# Fitting a nanobody to a RelE/ParE family toxin

How can a binder grip a surface where greasy side chains lie beside acidic ones? It has to shield the first from water while giving the second suitable polar partners. That is the problem on this type II toxin-antitoxin system RelE/ParE family toxin from Mycobacteriales. All structures here are computed, and each change in binding is a model's judgement of the interface, with nothing measured.

Target sequence: MPAELRKIVHRKLTYLEAATSLDALRVPPSNHLERLKGDLEGFYSIRVNSKYRIIFRWTDEGADNVDVVDYH

Starting nanobody: QVQLVESGGGSVQAGGSLRLSCAASGTTSRIKEVGWFRQAPGKEREGVAALITRVGITYYADSVKGRFTVSLDNAKNTVYLQMNSLKPEDTALYYCAASTIMRLKALREDAYDYWGQGTQVTVSA

Structure prediction before any mutation:
């Protein structure tokens, strides 16, 4: 993984770990929080860059089933 | 199925160093998080260090920051814990743990599904 992508992913994962509510992830707006549909029903995503997103489920204990995916 | 085997434990004098190894086998390409835990007699098991494998992000307990380093050798499917400046309070049974699911609870036991049997580290004054 490119070093610059790794830095962005690190920052976004830190945000995700610290978030106390799903709505907290709407800030900054560049997270572009979305609820996903279809095969990924039950997941949300936040943006890493134009190509990659972090997807996750949201539970009472916070994010779960986290992954970094190529998303277009 | 993931299997984990720790090695490298032993006895050392305070101030010394040890490197623990955790050899992983099975479906190791699916491992997303690895961690090191330790349990001293009469105490609860505590998280020591963790690593998110794909991005290389590391986490450390405050009690070991600056002294311990977790690393991964992908070619050997082996996780290492380099322990420097060892203290008697580091004496414990050390466990390697892994998960195929990223939960972002790096130093919590309930983040990990696979566990080794442990390797003993004893630090004498």
């Amino acid at each position: 993984m490119p070093a610059e992508l790794r830095k962005i992913v690190h920052r976004k994962l830190t945000y995700l770990e610290a978030a106390t509510s799903l709505d907290a992830l709407r800030v900054p707006p560049s997270n572009h929080l979305e609820r996903l549909k279809g095969d990924l029903e039950g997941f949300y995503s936040i943006r890493v860059n134009s190509k990659y997103r972090i997807i996750f489920r949201w539970t009472d204990e916070g994010a779960d089933n986290v992954d970094v995916v190529d998303y277009h | 199925q993931v299997q984990l085997v720790e090695s490298g434990g032993g006895s050392v004098q305070a101030g010394g160093s040890l490197r623990l190894s955790c050899a992983a086998s099975g479906t190791t390409s699916r491992i997303k998080e690895v961690g090191w835990f330790r349990q001293a007699p009469g105490k609860e098991r505590e998280g020591v260090a963790a690593l998110i494998t794909r991005v290389g992000i590391t986490y450390y307990a405050d009690s070991v920051k600056g002294r311990f380093t977790v690393s991964l050798d992908n070619a050997k499917n082996t996780v290492y814990l380099q322990m420097n400046s060892l203290k008697p309070e580091d004496t414990a049974l050390y466990y390697c743990a892994a998960s195929t699911i990223m939960r972002l609870k790096a130093l919590r036991e309930d983040a990990y599904d696979y566990w080794g049997q442990g390797t003993q580290v004893t630090v004498s004054a």

Numbering runs sequentially along each chain, without an antibody scheme. The nanobody's CDR2 and CDR3 loops meet a helical stretch of the target, from R6 to E17, and a loop and strand from E61 to V68. Every substitution is in the nanobody. Each variant is compared with the parent, the best design so far, and its substitutions are kept only if it replaces that parent.

## L104->W

L104 in CDR3 rests against target L16, E17 and V66. Does L104->W improve predicted binding?

No, it is a large regression, and the model cannot place the nanobody reliably. The indole is probably too bulky for this space between helix and loop.

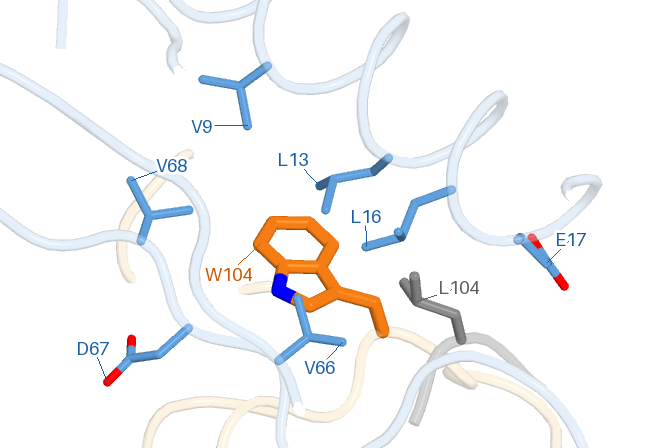
L104->W near target L13, L16, E17 and V66, with the old side chain gray, the new one orange and target residues blue. Only one of the repeated predictions is pictured each time, with dashes for its possible hydrogen bonds; the text follows the consensus of the predictions, so the two can differ.

## M102->L

M102 in CDR3 touches target L13 and V66, and pairs backbones with V66. How does M102->L affect the modelled favourability of binding?

It is essentially unaffected, so methionine stays. Leucine loses target L13 but keeps V66, and its backbone also bonds to N65. It appears to be an adequate hydrophobic replacement.

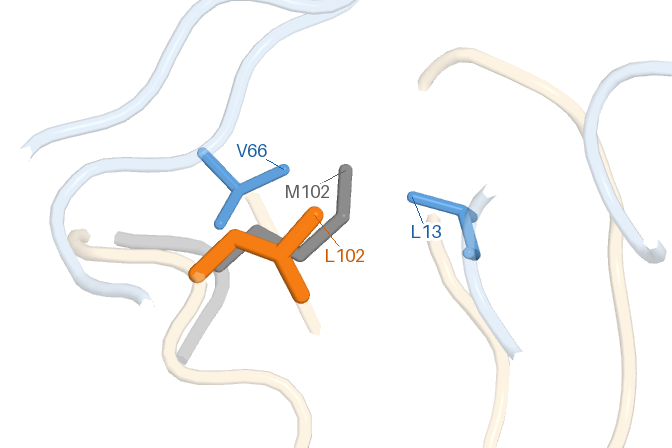
M102->L beside target L13 and V66.

## I101->M/M102->Q/R103->Q

In CDR3, I101 leans on target N65, M102 on L13 and V66, and R103 forms a salt bridge with D64. Is it true that I101->M/M102->Q/R103->Q would impair recognition?

True, predicted recognition is badly impaired, and no dependable complex emerges. Losing a hydrophobic side chain and a charge pair could both matter, but their effects cannot be separated.

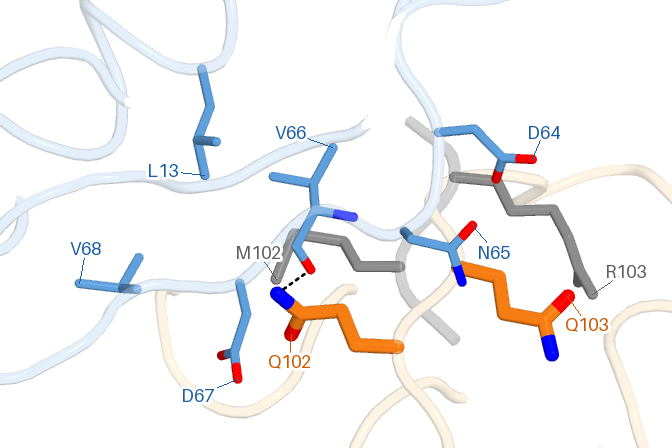
M102->Q and R103->Q with target L13, D64 and V66.

## M102->I

Which way does predicted affinity move when M102->I replaces the methionine lying against target L13 and V66?

Downward, and the binding geometry becomes uncertain. Since leucine is tolerated, shape is the likely cause: isoleucine branches right beside the backbone, which here must hydrogen-bond to the target.

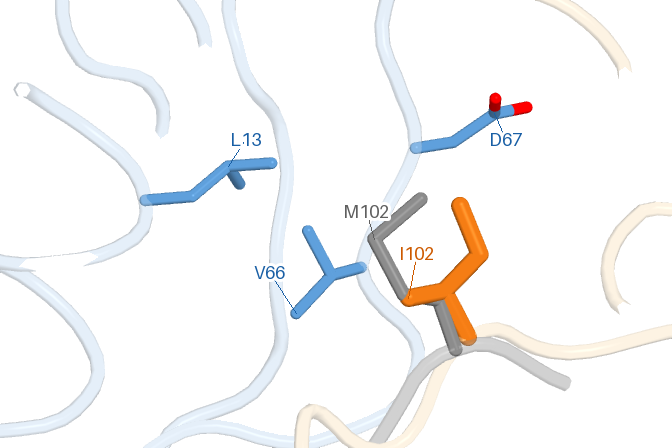
M102->I near target L13, V66 and D67.

## I101->T

I101 sits against the polar target residue N65. Is I101->T an improvement in modelled binding?

No, it is a regression. Threonine still touches target N65, while nanobody R54 loses target M1 and other contacts appear. These shifts do not clearly explain the decline, though a smaller nonpolar surface may contribute.

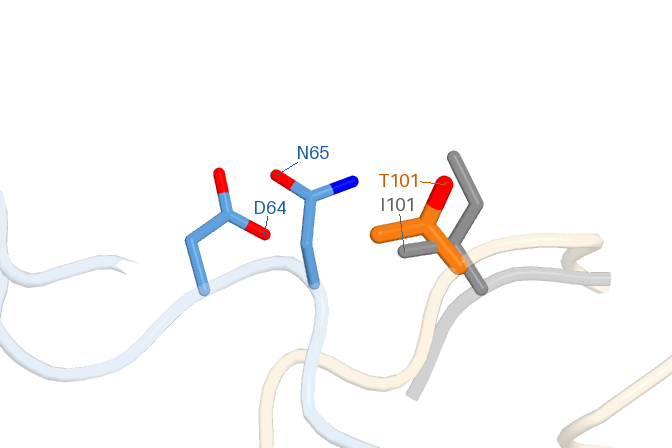
I101->T beside target D64 and N65.

## R54->G/I101->H/R103->H

R54 in CDR2 touches target M1 and hydrogen-bonds to the V68 backbone, while I101 and R103 meet target N65 and D64. What does R54->G/I101->H/R103->H do to the computed favourability of binding?

It falls sharply, leaving no trustworthy arrangement. Removing both arginines near an acidic stretch is a plausible cause, although the change at 101 may share the blame.

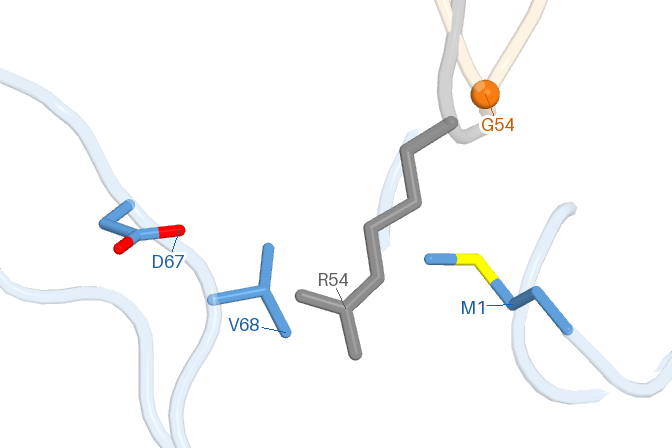
R54->G near target M1, D67 and V68.

## L104->M

Would L104->M, at the leucine touching target L16, E17 and V66, impair recognition?

Yes, predicted recognition suffers. Methionine keeps target E17 and V66 but loses L16, and a new salt bridge from nanobody K105 to target E61 does not compensate. Leucine's compact fork probably fits better than a flexible chain.

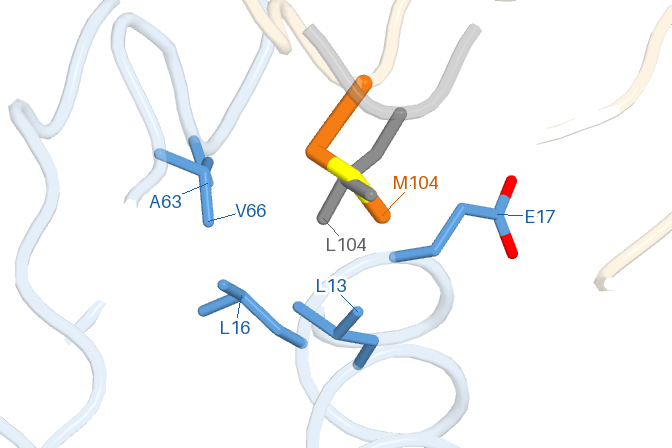
L104->M among target L13, L16, E17 and V66.

## K105->P

K105 in CDR3 lies against target E61 and hydrogen-bonds to the A63 backbone. In which direction does K105->P move predicted affinity?

Upward, and this variant becomes the parent. Proline only grazes target E17, E61 and G62, but its neighbours gain hydrogen bonds: L104 pairs backbones with target A63, the A106 backbone bonds to target E17, and R108 reaches the target E61 backbone.

This comes despite losing the salt bridge from nanobody K32 to target D67 and some CDR2 packing. Proline restricts backbone rotation, so it may hold CDR3 in a shape that suits the site.

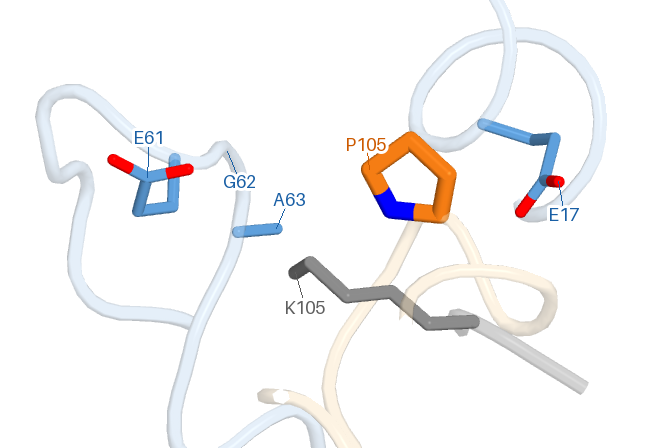
K105->P near target E17, E61, G62 and A63.

## V55->T

In the new parent, V55 in CDR2 touches target M1, and its backbone bonds to R6. Does V55->T improve computed binding?

No, binding is predicted to weaken. Both contacts survive, so they offer no explanation. Threonine has nearly valine's shape, and its hydroxyl may be costly to bury beside a methionine.

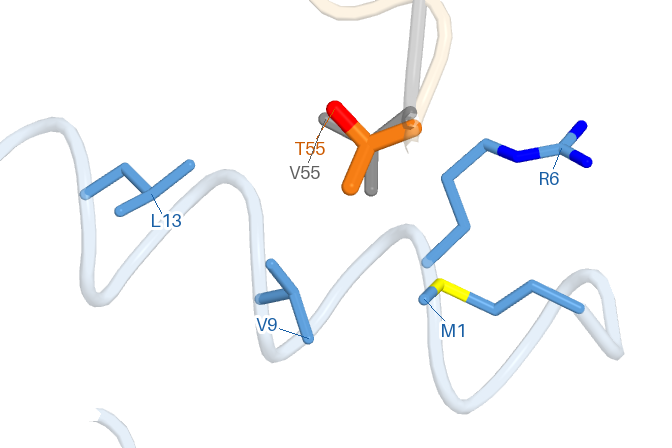
V55->T with target M1, R6 and V9.

## V55->N/I57->L/A106->N

V55 meets target M1 and R6, I57 in CDR2 rests on target H10, and the A106 backbone bonds to target E17. How does V55->N/I57->L/A106->N affect the modelled favourability of binding?

It drops steeply, and the nanobody has no settled position. A polar residue at 55 is suspect, given the threonine result, but no substitution is isolated here.

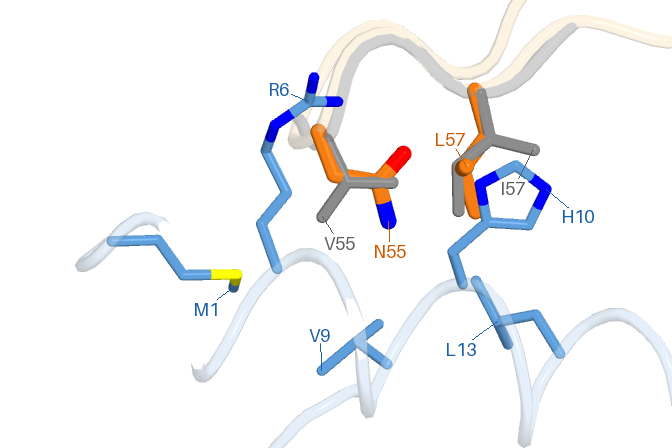
I57->L and V55->N near target M1, V9 and H10, with the variant laid onto the earlier design's pose.

## I57->K/R103->Q/L104->F

I57 touches target H10 and R103 pairs with target D64. L104 now contacts target L13 and L16, besides the A63 backbone. Is it true that I57->K/R103->Q/L104->F would impair recognition?

True, and severely so in the prediction, which yields no reliable complex. A charge beside the helix, a lost salt bridge and a bulky ring are all possible causes.

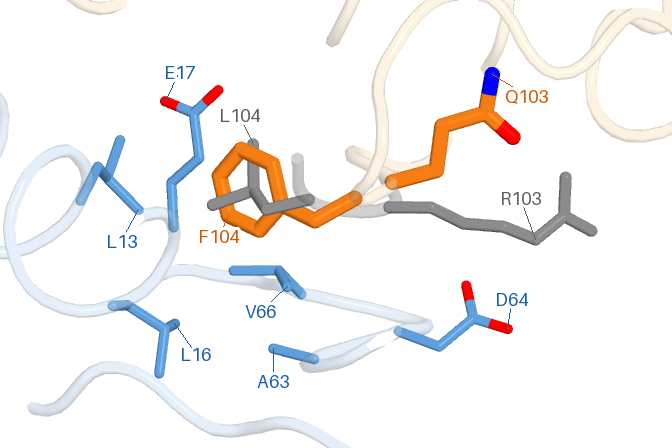
L104->F and R103->Q with target L13, L16 and D64.

## V55->I/L104->F/R108->A

V55 touches target M1, L104 sits on target L13 and L16, and R108 in CDR3 lies along target E61, bonding to its backbone. Where does predicted affinity go with V55->I/L104->F/R108->A?

Far downward, with the docking left uncertain. Alanine cannot make arginine's hydrogen bond, and the larger residues at 55 and 104 may crowd the interface.

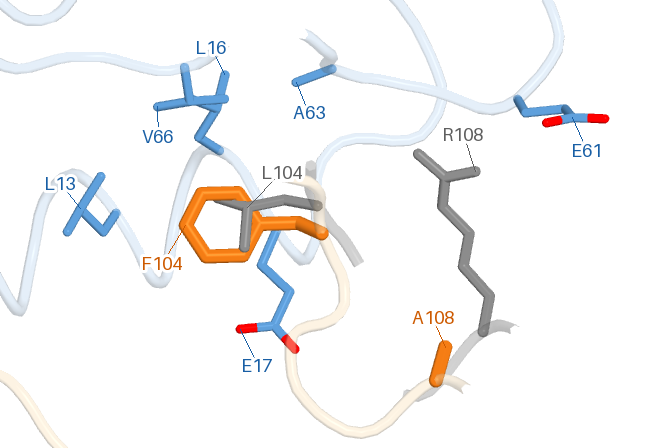
L104->F and R108->A near target L13, L16 and E61.

## Y59->R/L104->W/P105->R

Y59 in CDR2 leans on target E17, L104 on L13 and L16, and P105 brushes E17, E61 and G62. Does Y59->R/L104->W/P105->R improve modelled binding?

No, it is a major regression without a convincing bound structure. The arginines might complement the target's glutamates, but the variant also gives up the proline and includes a tryptophan that fares badly alone.

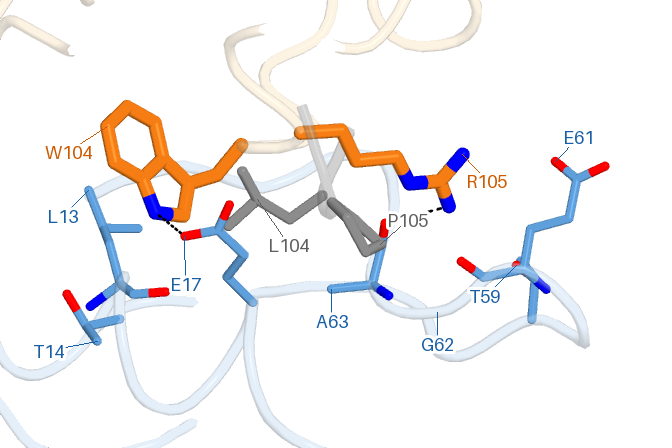
L104->W and P105->R with target L13, E17 and E61.

## I57->V/Y59->H/R103->E

I57 and Y59 contact target H10 and E17, while R103 pairs with target D64. What happens to the computed favourability of binding with I57->V/Y59->H/R103->E?

It goes down greatly, and the placement is unreliable. Glutamate at 103 would face a like charge, and the smaller CDR2 side chains may also cover the helix less well.

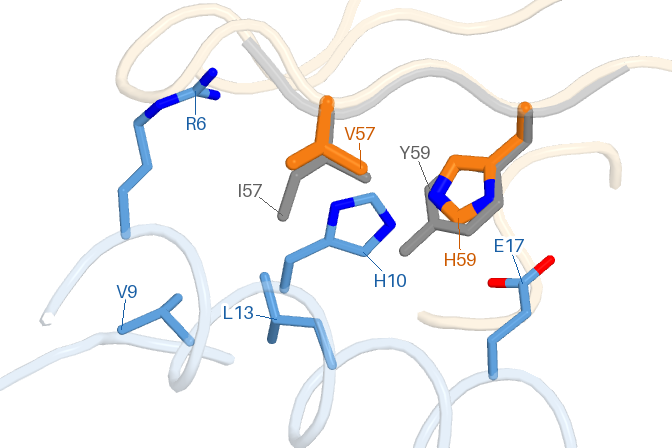
I57->V and Y59->H near target H10, L13 and E17, with the variant laid onto the earlier design's pose.

## M102->H/P105->K/D110->N

M102 touches target V66 and pairs backbones with N65 and V66. P105 skims the target loop, and D110 in CDR3 sits near the like charge of target E61. Would M102->H/P105->K/D110->N impair recognition?

Yes, heavily, according to the model, which finds no secure fit. Any relief from neutralising D110 is probably outweighed by undoing the proline and making 102 more polar.

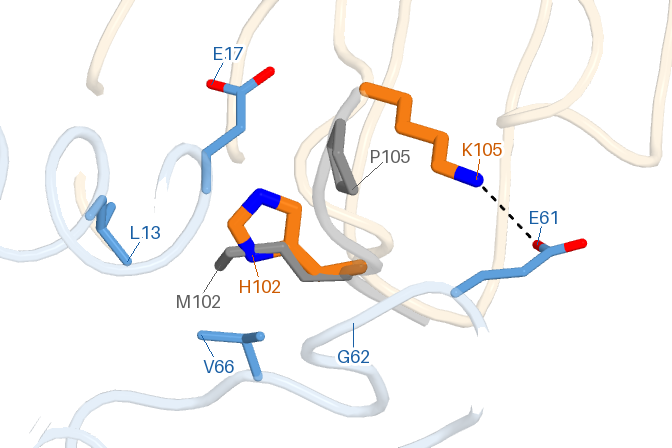
M102->H and P105->K with target L13, E61 and V66.

## I57->L/Y59->F/D110->T

I57 rests on target H10, Y59 rests on target E17, and D110 lies close to the acidic target E61. Which way does I57->L/Y59->F/D110->T move predicted affinity?

Strongly upward, making this the new parent. L57 reaches target L13 as well as H10, F59 stays on target E17, and T110 touches and hydrogen-bonds to target E61. Nanobody R108 gains a salt bridge with that glutamate, and V55 gains packing and a backbone hydrogen bond with target H10.

Replacing repulsion with a hydrogen bond and covering more of the helix could both help, but the credit belongs to the set.

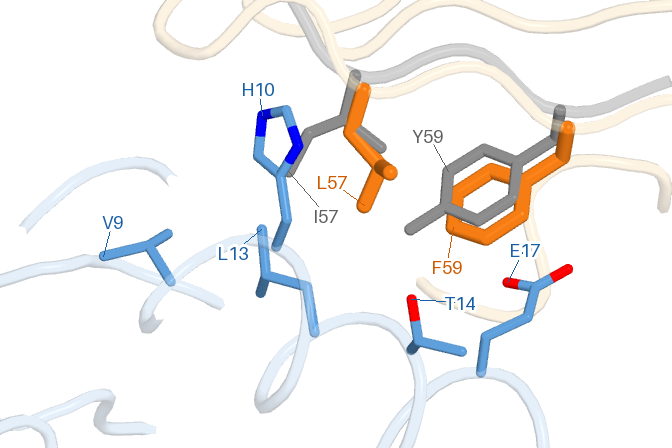
I57->L and Y59->F along target H10, L13 and E17.

## V55->A/L57->N/L104->W

V55 now contacts target M1, V9 and H10, L57 covers H10 and L13, and L104 meets L13 and L16. Is V55->A/L57->N/L104->W an improvement in modelled binding?

No, it is a large step back, with no credible docking. CDR2 loses hydrophobic surface while tryptophan probably crowds position 104 again.

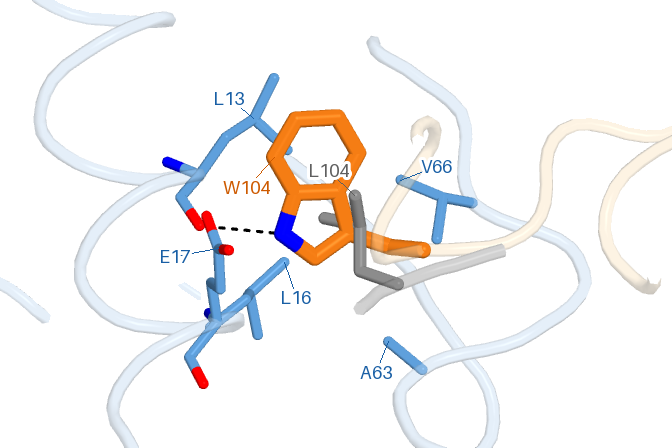
L104->W among target L13, L16, E17 and V66.

## G56->Q/M102->R/L104->I

G56 in CDR2 grazes target H10, M102 touches L13 and V66, and L104 touches L13 and L16. How does G56->Q/M102->R/L104->I affect the predicted favourability of binding?

It falls a long way. Q56 still only grazes target H10, R102 trades target L13 for a salt bridge with D67, and I104 adds target E17 and V66. Meanwhile, V55 loses its packing against target H10, and A106 its bond to target E17. A charge beside a hydrophobic patch, or strained loops, may cost more than the added contacts repay.

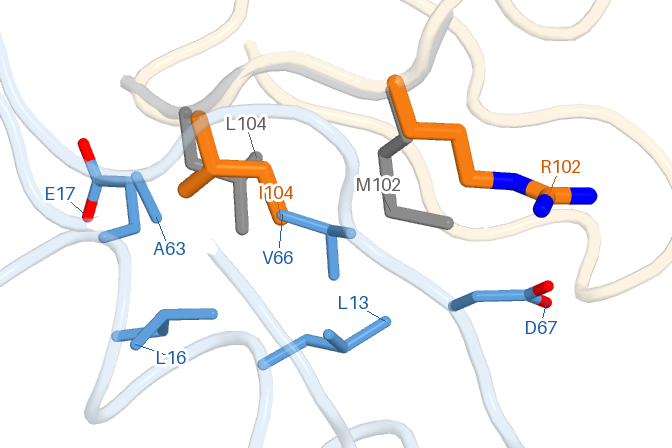
L104->I and M102->R with target L13, L16, V66 and D67.

## G56->P/I101->V/R103->L

G56 lies lightly against target H10, I101 touches N65, and R103 pairs with D64. Is it true that G56->P/I101->V/R103->L would impair recognition?

True, predicted recognition is much poorer. P56 and V101 hardly reach their partners, and L103 touches target D64 without a salt bridge, although nanobody R108 picks one up. R54 and V55 lose hydrogen bonds to target V68 and H10, suggesting that proline may distort CDR2.

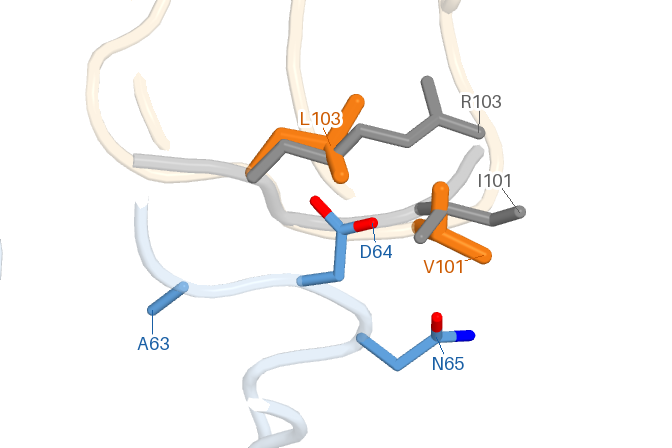
R103->L and I101->V near target A63, D64 and N65.

## What this target wants

The best design carries I57->L/Y59->F/K105->P/D110->T. Its modelled interface is confident, and it is predicted to bind far better than the start.

Final nanobody: QVQLVESGGGSVQAGGSLRLSCAASGTTSRIKEVGWFRQAPGKEREGVAALITRVGLTFYADSVKGRFTVSLDNAKNTVYLQMNSLKPEDTALYYCAASTIMRLPALRETAYDYWGQGTQVTVSA

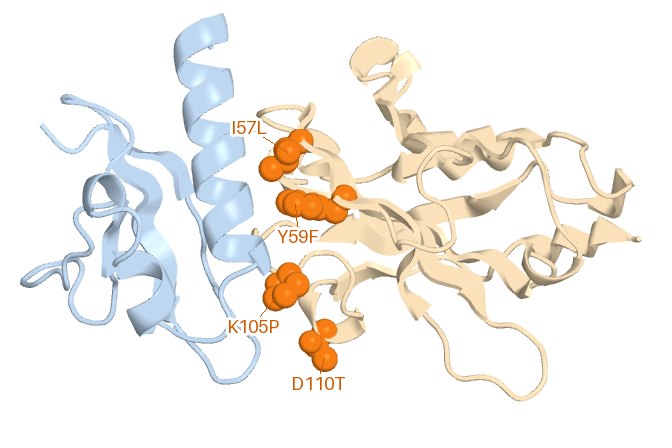
The final complex, with the target pale blue, the nanobody pale orange and side chains that differ from the start as orange spheres.

Along the target's helix and nearby M1 and V66, the predictions favor fitted hydrophobic side chains: valine at nanobody position 55, methionine or leucine at 102, and leucine at 104. L57 and F59 extend this cover, though they improve the prediction only as part of a set.

Along the target's loop and strand, they favor backbone hydrogen bonds from nanobody 102 and 104, with isoleucine at 101 and a proline at 105 that probably shapes CDR3. The target's acids are met by arginines in the best design, with R54 on D67, R103 on D64 and R108 on E61, and neutral T110 also bonds to E61. None of these four is tested alone.

The predictions argue against aromatic bulk at 104, branching beside the backbone at 102, and threonine at 55 or 101. More tentatively, they discourage removing the arginines, replacing G56 or putting an acid near the target's acidic loop.